Antibody variants against an Acinetobacter helix-turn-helix protein

The surface this antibody Fv covers is mostly helical: a short helix that runs from polar residues through an arginine to a hydrophobic patch, the loops at either end, and part of another helix. It belongs to a helix-turn-helix domain-containing protein from Acinetobacter.

Target sequence: MKKQLSMMSDFEKQKLLNQFLHAPTEQLFPQESVAVYLQCSTNTLQRLRCVGGGMPYTKIGRTVAYKKQDVLEYQESRTVMNTAQLAS

Starting Fv: VH: QVQLVQSGAEVKKPGASVKVSCKASGYTFTVYLINWMRQAPGQGLEWMGWINPRNGKTKYADKFQGRVTFTLDTSISTAYMELSRLRSDDTAVYYCAREDVRTLLMEYWGQGTLVTVSS VL: DVVMTQSPLSLPVTLGQPASISCRSSQSLEDKDGEIYLHWYLQKPGQSPQLLIYKVSNRFSGVPDRFSGSGSGTDFTLKISRVEAEDVGVYYCMQITFLTATFGQGTKLEIK

Here is the predicted structure of the unmutated complex.
């Protein structure tokens, strides 16, 4: 069973982020790594998969994998998601 | 600046249909969901569902399933809500709102469209 | 389906006094990562709803600091530390779960 983000320390989240940032663009990542990178919950990623229009993903048995390149392209297409508007 | 502009007020008879438009500007239309709500006179807000402009996928609240249809014209950044077999209790102000699927915020709302259903 | 229940439904308040509005959900709103998508809206007379508080306790841009939100699980509260005339309107809590959204019935705030 994969550890949920709510149970991860800041150190563990930073480790996921570093692994993502230093990986090749072809590398596949589980939703937890992608959620840390995009600063959202895994529930948000699940919603995106269900409503459509998010990043491509691959289902491997019961797990979901995202290609780093597709995550980066998604972030690039969504410029408004920097946090300044929400922090007020 | 983000703006949602809705079509004007409508008066309909029971049994008819109504189609309300919601034209979006100031953002990339296909990136966000469009939600629809209504508010009967003197009553609270009621969620009707959403449509995803990227792929046309919809979710309807159970109460409206079978009577409401959401459609799009992406060439003019416009969403539509059609409610059929109108009854007098469908008299309400109908709102569209943009939803960011990442933050789940509905911060931009249309001005509302009054639909009156009377014999 | 998640049911959102607000109390009170009518809230007359003396200008300058505090106000408190309760919102209760029929089930926990916490997702598996600990996030709660419970928002508060104000609908002033004759206007569209406007966002006040998002994700329980975060003030939206331009919202005065006299507004605060709190809560967890199934119980949520909006507080106004000192009510002003411009605060008149109907307050709604709203939740978003996986694919659906639900509003509370609304709380009408009036100056008495």
């Amino acid at each position: 069973m994969k550890k949920q983000l709510s149970m991860m320390s800041d150190f563990e989240k930073q480790k996921l982020l570093n692994q993502f940032l230093h990986a090749p663009t072809e590398q596949l990542f589980p939703q937890e790594s992608v959620a840390v990178y995009l600063q959202c919950s895994t529930n948000t990623l699940q919603r995106l998969r269900c409503v459509g229009g998010g990043m491509p993903y691959t289902k491997i048995g019961r797990t979901v994998a995202y290609k780093k390149q597709d995550v980066l392209e998604y972030q690039e297409s969504r410029t408004v998601m920097n946090t300044a508007q929400l922090a007020s | 600046q983000v703006q949602l502009v809705q079509s004007g007020a409508e008066v309909k008879k029971p049994g008819a249909s109504v189609k309300v438009s919601c034209k979006a500007s100031g953002y990339t239309f296909t990136v966000y969901l469009i939600n629809w709500m209504r508010q009967a006179p003197g009553q609270g807000l009621e969620w009707m569902g959403w449509i995803n402009p990227r792929n046309g996928k919809t979710k309807y609240a159970d109460k409206f399933q079978g009577r409401v249809t959401f459609t799009l014209d992406t060439s003019i950044s416009t969403a539509y809500m059609e409610l059929s077999r109108l009854r007098s209790d469908d008299t309400a102000v109908y709102y569209c709102a943009r939803e960011d699927v990442r933050t789940l915020l509905m911060e931009y709302w249309g001005q509302g469209t009054l639909v009156t259903v009377s014999s | 389906d998640v049911v959102m229940t607000q109390s009170p439904l009518s809230l007359p308040v003396t200008l300058g006094q505090p106000a408190s509005i309760s919102c209760r959900s029929s089930q926990s709103l916490e997702d598996k990562d600990g996030e709660i998508y419970l928002h508060w809206y104000l609908q002033k007379p004759g206007q569209s709803p406007q966002l006040l508080i998002y994700k329980v306790s975060n003030r939206f841009s331009g919202v005065p600091d006299r507004f605060s939100g709190s809560g967890s699980g199934t119980d949520f509260t909006l507080k106004i530390s000192r009510v002003e005339a411009e605060d008149v309107g109907v307050y709604y809590c709203m939740q978003i779960t996986f694919l659906t959204a639900t509003f509370g019935q609304g709380t009408k705030l009036e100056i008495k």

All structures here, and all verdicts on whether an edit helps, hurts or does neither, come from computation rather than experiment. Numbering is sequential along each chain. Antibody residues carry VH or VL, and unlabelled residues are the target's. Each round is compared with the parent sequence, meaning the best design up to that point.

Round 1 makes VL K32T in CDR-L1, where the lysine's backbone hydrogen bonds to target Ser6. Predicted binding is weaker, and the edit is dropped. The variant has no reliable modelled pose, so contacts cannot explain the loss.

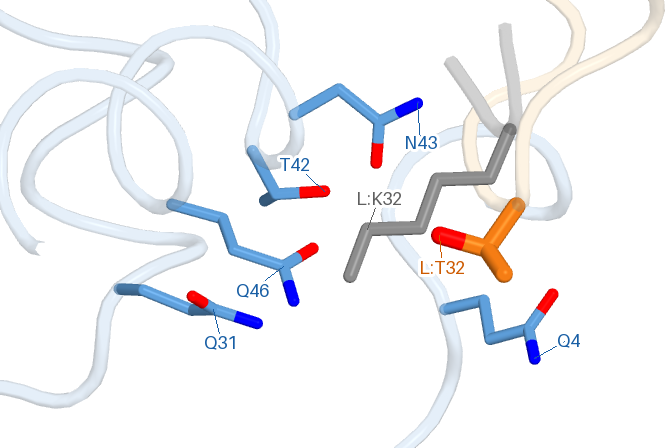
VL K32T, with the old side chain gray, the new one orange, and target residues including Gln4, Thr42 and Asn43 blue. In every panel, a dashed line is a polar contact in that particular model; only those that persist from model to model count as bonds in the text.

Round 2 moves next door with VL D33S. The aspartate lies against Leu5, Ser41 and Thr42, hydrogen bonding to both the side chain and backbone of Thr42. The variant scores far below the parent sequence. It cannot be placed with confidence, though a shorter, neutral serine plausibly holds this polar patch less well.

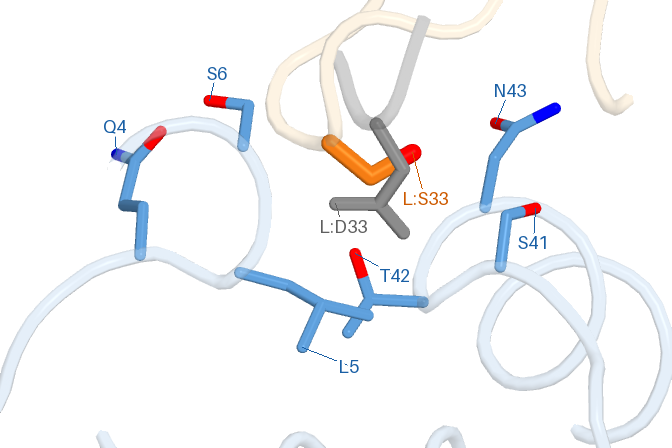
VL D33S beside target Leu5, Ser41, Thr42 and Asn43.

Round 3 tries VH L104E in CDR-H3, where the leucine rests against Arg47. Predicted binding is stronger, and the edit joins the parent sequence. The glutamate keeps that packing and adds a salt bridge to Arg47, which VH Glu99 gives up. The pose shifts, bringing VH Leu33 onto Val51 and the backbone of VH Val101 into a hydrogen bond with Arg47. Glutamate probably suits the spot because it can both lie along the arginine and pair with its charge.

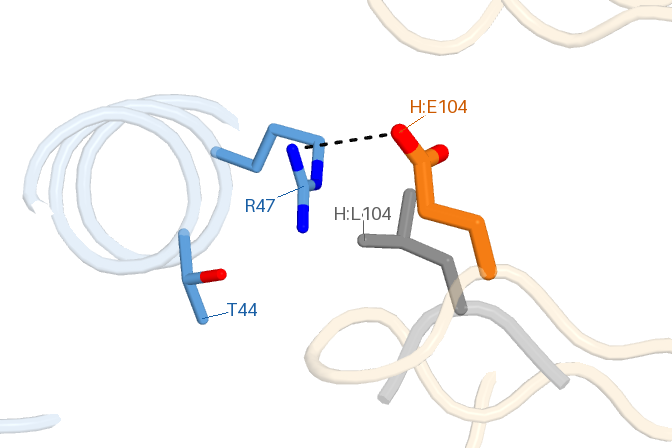
VH L104E with target Thr44 and Arg47.

Round 4 is VL D31H, replacing a CDR-L1 aspartate that hydrogen bonds to Asn43. It scores below the parent sequence and is not kept. Histidine still bonds to Asn43 and also packs against it, but the pose moves and VL Asp33 loses its own bond to that residue. The bulkier ring may disturb the loop's fit.

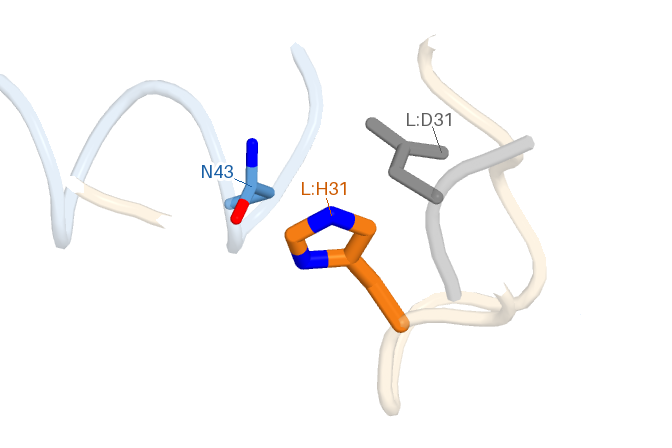
VL D31H next to target Asn43.

Round 5 pairs VH R54K in CDR-H2 with VH R102L in CDR-H3. VH Arg54 touches Gly53. VH Arg102 touches Thr44, Leu48 and the like-charged Arg78, and its backbone bonds to Arg47. The pair scores above the parent sequence, and both edits carry forward. The lysine stays on Gly53, while the leucine settles against Leu38, Cys40, Tyr74 and Arg78 in a shifted pose that restores the VH Glu99 salt bridge. Hydrophobic packing and less repulsion could both contribute, but neither edit is tested alone.

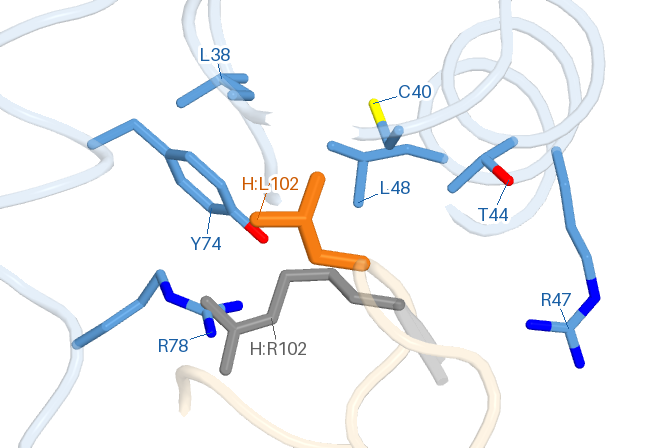
VH R102L among target Leu38, Cys40, Leu48, Tyr74 and Arg78.

Round 6 makes VH V31H in CDR-H1, where valine contacts Ser77 and Arg78. Predicted binding is about the same, so valine stays. Histidine touches Ser77 and hydrogen bonds to its backbone, apparently an even trade for the packing on Arg78.

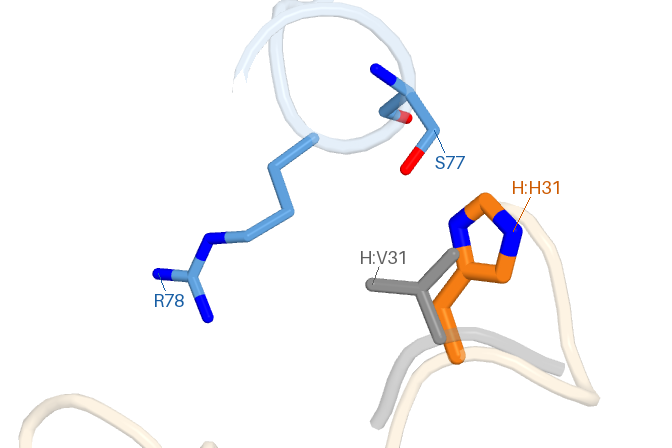
VH V31H with target Ser77 and Arg78.

Round 7 combines VH Y27W, VH T28V, VH N52D and VL Y37M. In CDR-H1, VH Tyr27 has no consistent contact and VH Thr28 just grazes Ser77. VH Asn52 in CDR-H2 hydrogen bonds to the backbone of Val51 and Gly52, and VL Tyr37 in CDR-L1 bonds to Ser41 and Thr44. Predicted binding is much weaker, and the set is discarded. The new CDR-H1 residues make no lasting contact, VH Asp52 only packs against Val51, and VL Met37 merely brushes Thr44. Lost hydrogen bonds are a likely cause, since neither aspartate nor methionine normally has a side-chain donor, but the blame cannot be divided.

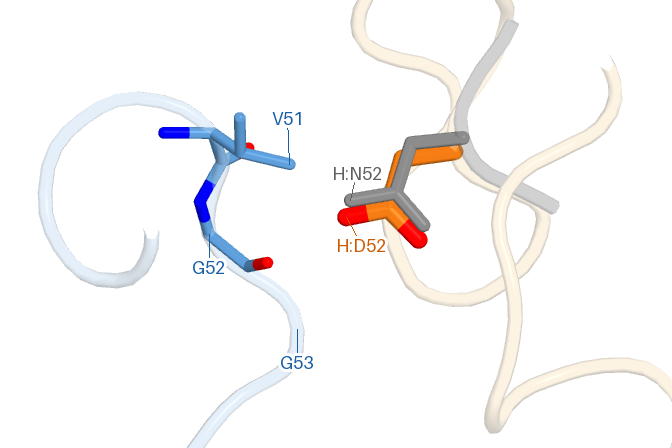
VH N52D beside target Val51, Gly52 and Gly53.

Round 8 tries VH V31L, again replacing the valine on Ser77 and Arg78. It scores level with the parent sequence, which is retained. Leucine touches the same residues, so its extra bulk seems to add little.

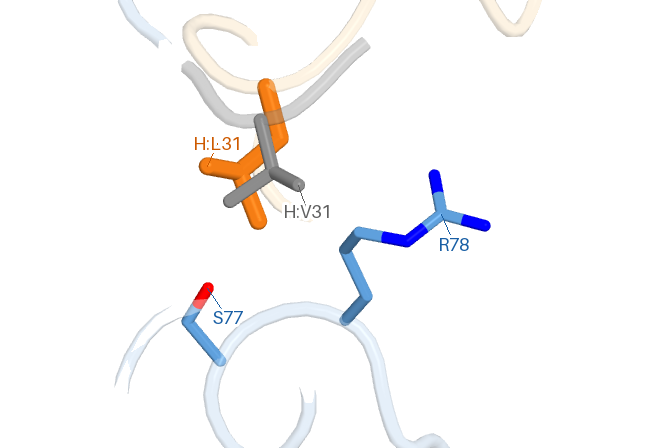
VH V31L with target Ser77 and Arg78.

Round 9 applies VL Y37R to the tyrosine that bonds to Ser41 and Thr44. Predicted binding hardly changes, and the edit is not adopted. Arginine hydrogen bonds to the same partners, which suggests the aromatic ring is dispensable.

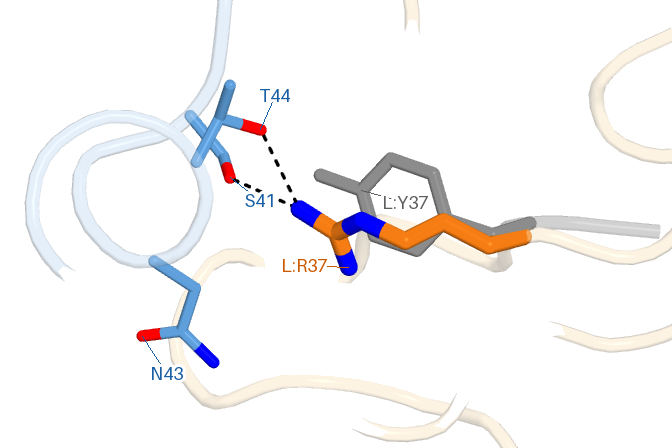
VL Y37R near target Ser41, Asn43 and Thr44.

Round 10 joins VL D31Q with VL L99F. The aspartate now bonds to Ser41 and touches Asn43, and the CDR-L3 leucine sits on Cys50. This variant scores below the parent sequence and is set aside. Glutamine only skims Asn43, and phenylalanine makes glancing contact with Arg47 and Cys50. Both larger side chains seem to fit less snugly, and either could be responsible.

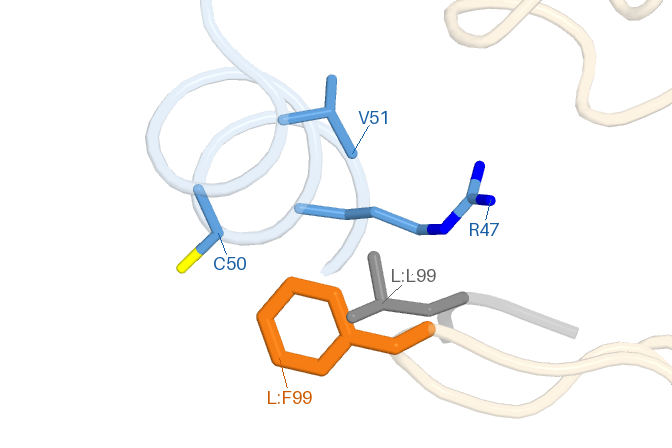
VL L99F beside target Arg47, Cys50 and Val51.

Round 11 makes VH G26F, VH V31H, VH L102R and VL Y37A. VH Gly26 in CDR-H1 has no regular contact, VH Val31 touches Ser77 and Arg78, VH Leu102 lies against Leu38, Cys40, Tyr74 and Arg78, and VL Tyr37 bonds to Ser41 and Thr44. Predicted binding is stronger, and the whole set enters the parent sequence.

VH His31 now packs against Arg78 and bonds to it through its own backbone. VH Arg102 returns to Thr44 and Leu48 and regains its backbone bond to Arg47, despite the nearby charge of Arg78. VH Phe26 and VL Ala37 make no persistent contact. Elsewhere, VH Val101 regains its bond to Arg47, VH Glu104 its packing there and VH Leu33 its contact with Val51, while salt bridges from VH Glu99 to Arg47 and VH Asp100 to Arg78 disappear. Closer seating on the central helix may outweigh the losses, though no single edit can take the credit.

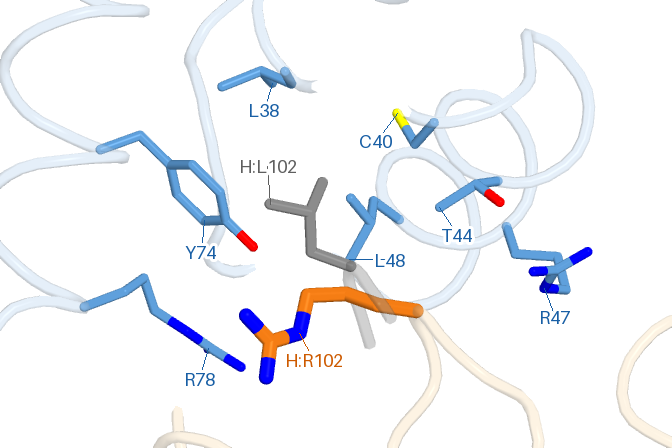
VH L102R among target Thr44, Arg47, Leu48, Tyr74 and Arg78.

Round 12 is VL K32S, at a lysine that now leans on Asn43. The variant scores about even with the parent sequence, so lysine remains. Serine hydrogen bonds to Asn43, perhaps making up for the lost packing.

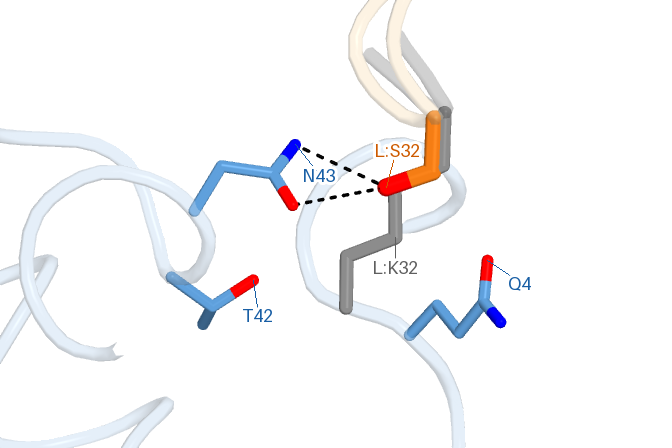
VL K32S with target Gln4, Thr42 and Asn43.

Round 13 brings together VH K57Y, VH D100Y, VL D31S and VL L99W. VH Lys57 in CDR-H2 bonds to the Cys50 backbone and touches Val51, while VH Asp100 in CDR-H3 has no stable contact. VL Asp31 bonds to Asn43, and VL Leu99 covers Arg47, Cys50 and Val51. The result falls far below the parent sequence and is rejected. No dependable pose emerges, so crowding by the new aromatic rings is only a guess.

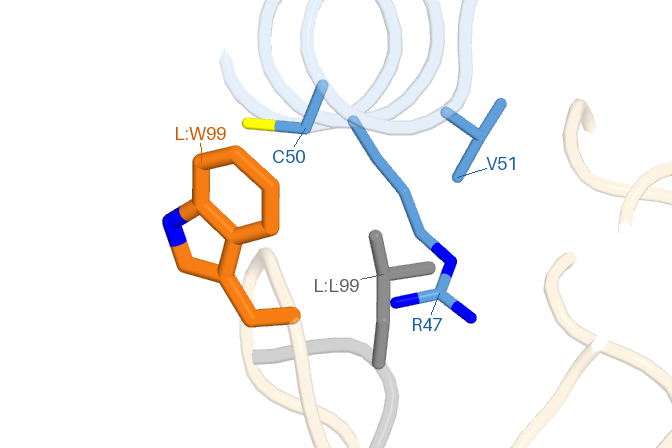
VL L99W beside target Arg47, Cys50 and Val51.

Round 14 changes CDR-H3 with VH V101Y and VH R102Q. The valine contacts Arg47, Leu48 and Val51, the arginine contacts Thr44 and Leu48, and both bond to Arg47 through their backbones. Predicted binding is far weaker, and neither edit is kept. Tyrosine still touches Leu48 and Val51, and glutamine bonds to Tyr74, but Arg47 loses those backbone bonds and its salt bridge to VH Glu104. The loop probably sits less well around Arg47, even though VH Glu99 pairs with it again.

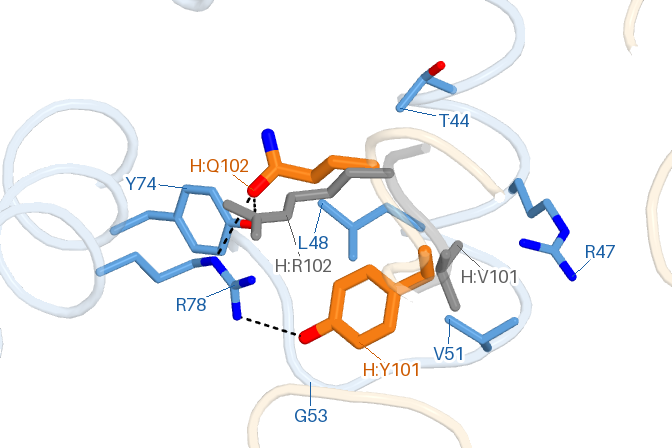
VH V101Y and VH R102Q with target Arg47, Leu48, Val51 and Tyr74.

Round 15 tests VH N52H, VH R102Y, VH E104Y and VL D33S. Beforehand, VH Asn52 bonds to the Val51 and Gly52 backbone, VH Arg102 engages Thr44, Arg47 and Leu48, VH Glu104 pairs with Arg47, and VL Asp33 bonds to Asn43. The combination scores below the parent sequence, which stands. Each newcomer finds a hydrogen bond: VH His52 to the Gly52 backbone, VH Tyr102 to the Leu38 backbone, VH Tyr104 to Thr44, and VL Ser33 to Thr42 and the Asn43 backbone. However, the Arg47 salt bridge passes to VH Glu99 and VH His31 leaves Arg78, which may cost more than the new bonds return.

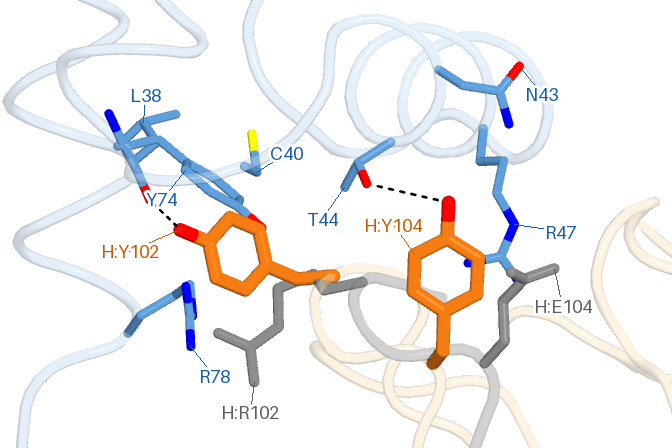
VH R102Y and VH E104Y with target Leu38, Thr44, Arg47 and Arg78.

Round 16 makes VL D31N, where the aspartate both touches and bonds to Asn43. Predicted binding is essentially unchanged, and aspartate stays. Asparagine keeps only the packing, but new bonds from VL Asp33 to the Asn43 backbone and VL Glu35 to Ser41 may compensate.

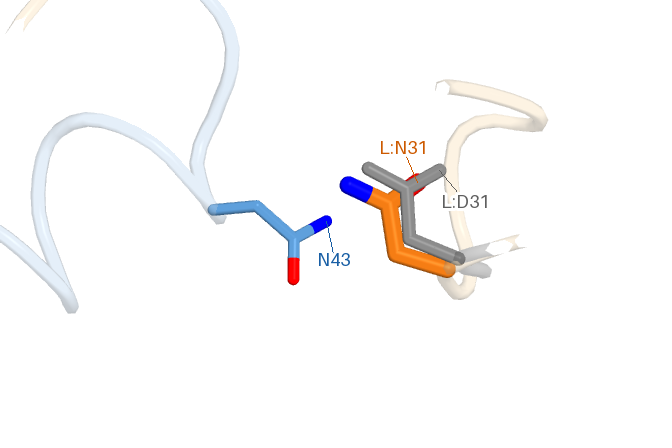
VL D31N next to target Asn43.

The best design overall comes from round 11, with predicted binding far stronger than the start and a confidently modelled interface. It carries VH G26F, VH V31H, VH R54K, VH L104E and VL Y37A, with VH Arg102 back as it began.

Final Fv: VH: QVQLVQSGAEVKKPGASVKVSCKASFYTFTHYLINWMRQAPGQGLEWMGWINPKNGKTKYADKFQGRVTFTLDTSISTAYMELSRLRSDDTAVYYCAREDVRTELMEYWGQGTLVTVSS VL: DVVMTQSPLSLPVTLGQPASISCRSSQSLEDKDGEIALHWYLQKPGQSPQLLIYKVSNRFSGVPDRFSGSGSGTDFTLKISRVEAEDVGVYYCMQITFLTATFGQGTKLEIK

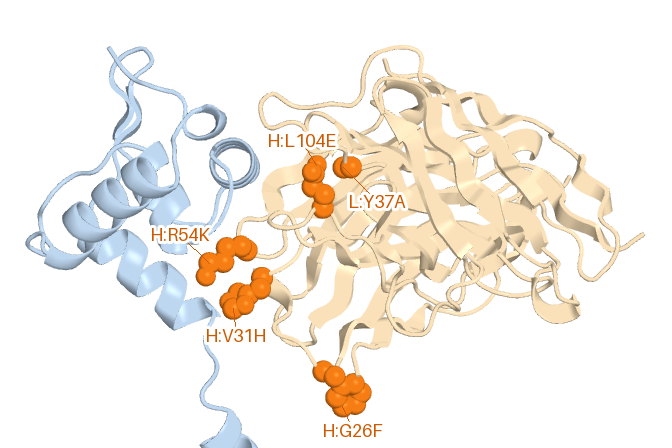
The whole final complex, with the target pale blue, the Fv pale orange and side chains that differ from the start as orange spheres.

The predictions favor a binder built around target Arg47 and the hydrophobic patch of Leu48, Cys50 and Val51. The clearest preference is glutamate at VH 104, which packs and pairs with Arg47, while the backbone of VH Val101 and VH Arg102 bonds to the same residue. The patch is covered by VH Leu33, VH Trp50, VH Val101 and VL Leu99. Hydrogen bond donors at VH Asn52, VH Asn55 and VH Lys57 meet the target backbone from Cys50 to Gly52. Near Asn43, the models prefer aspartate at VL 33 and aspartate or asparagine at VL 31.

VH 31 and VL 37 are more forgiving, and both leucine and arginine at VH 102 appear in improved variants. The predictions argue against histidine at VL 31, threonine at VL 32 and serine at VL 33. They also discourage replacing VH Asn52 or putting large aromatics at VH 57, VH 101, VH 104 or VL 99, although that evidence comes only from combined edits.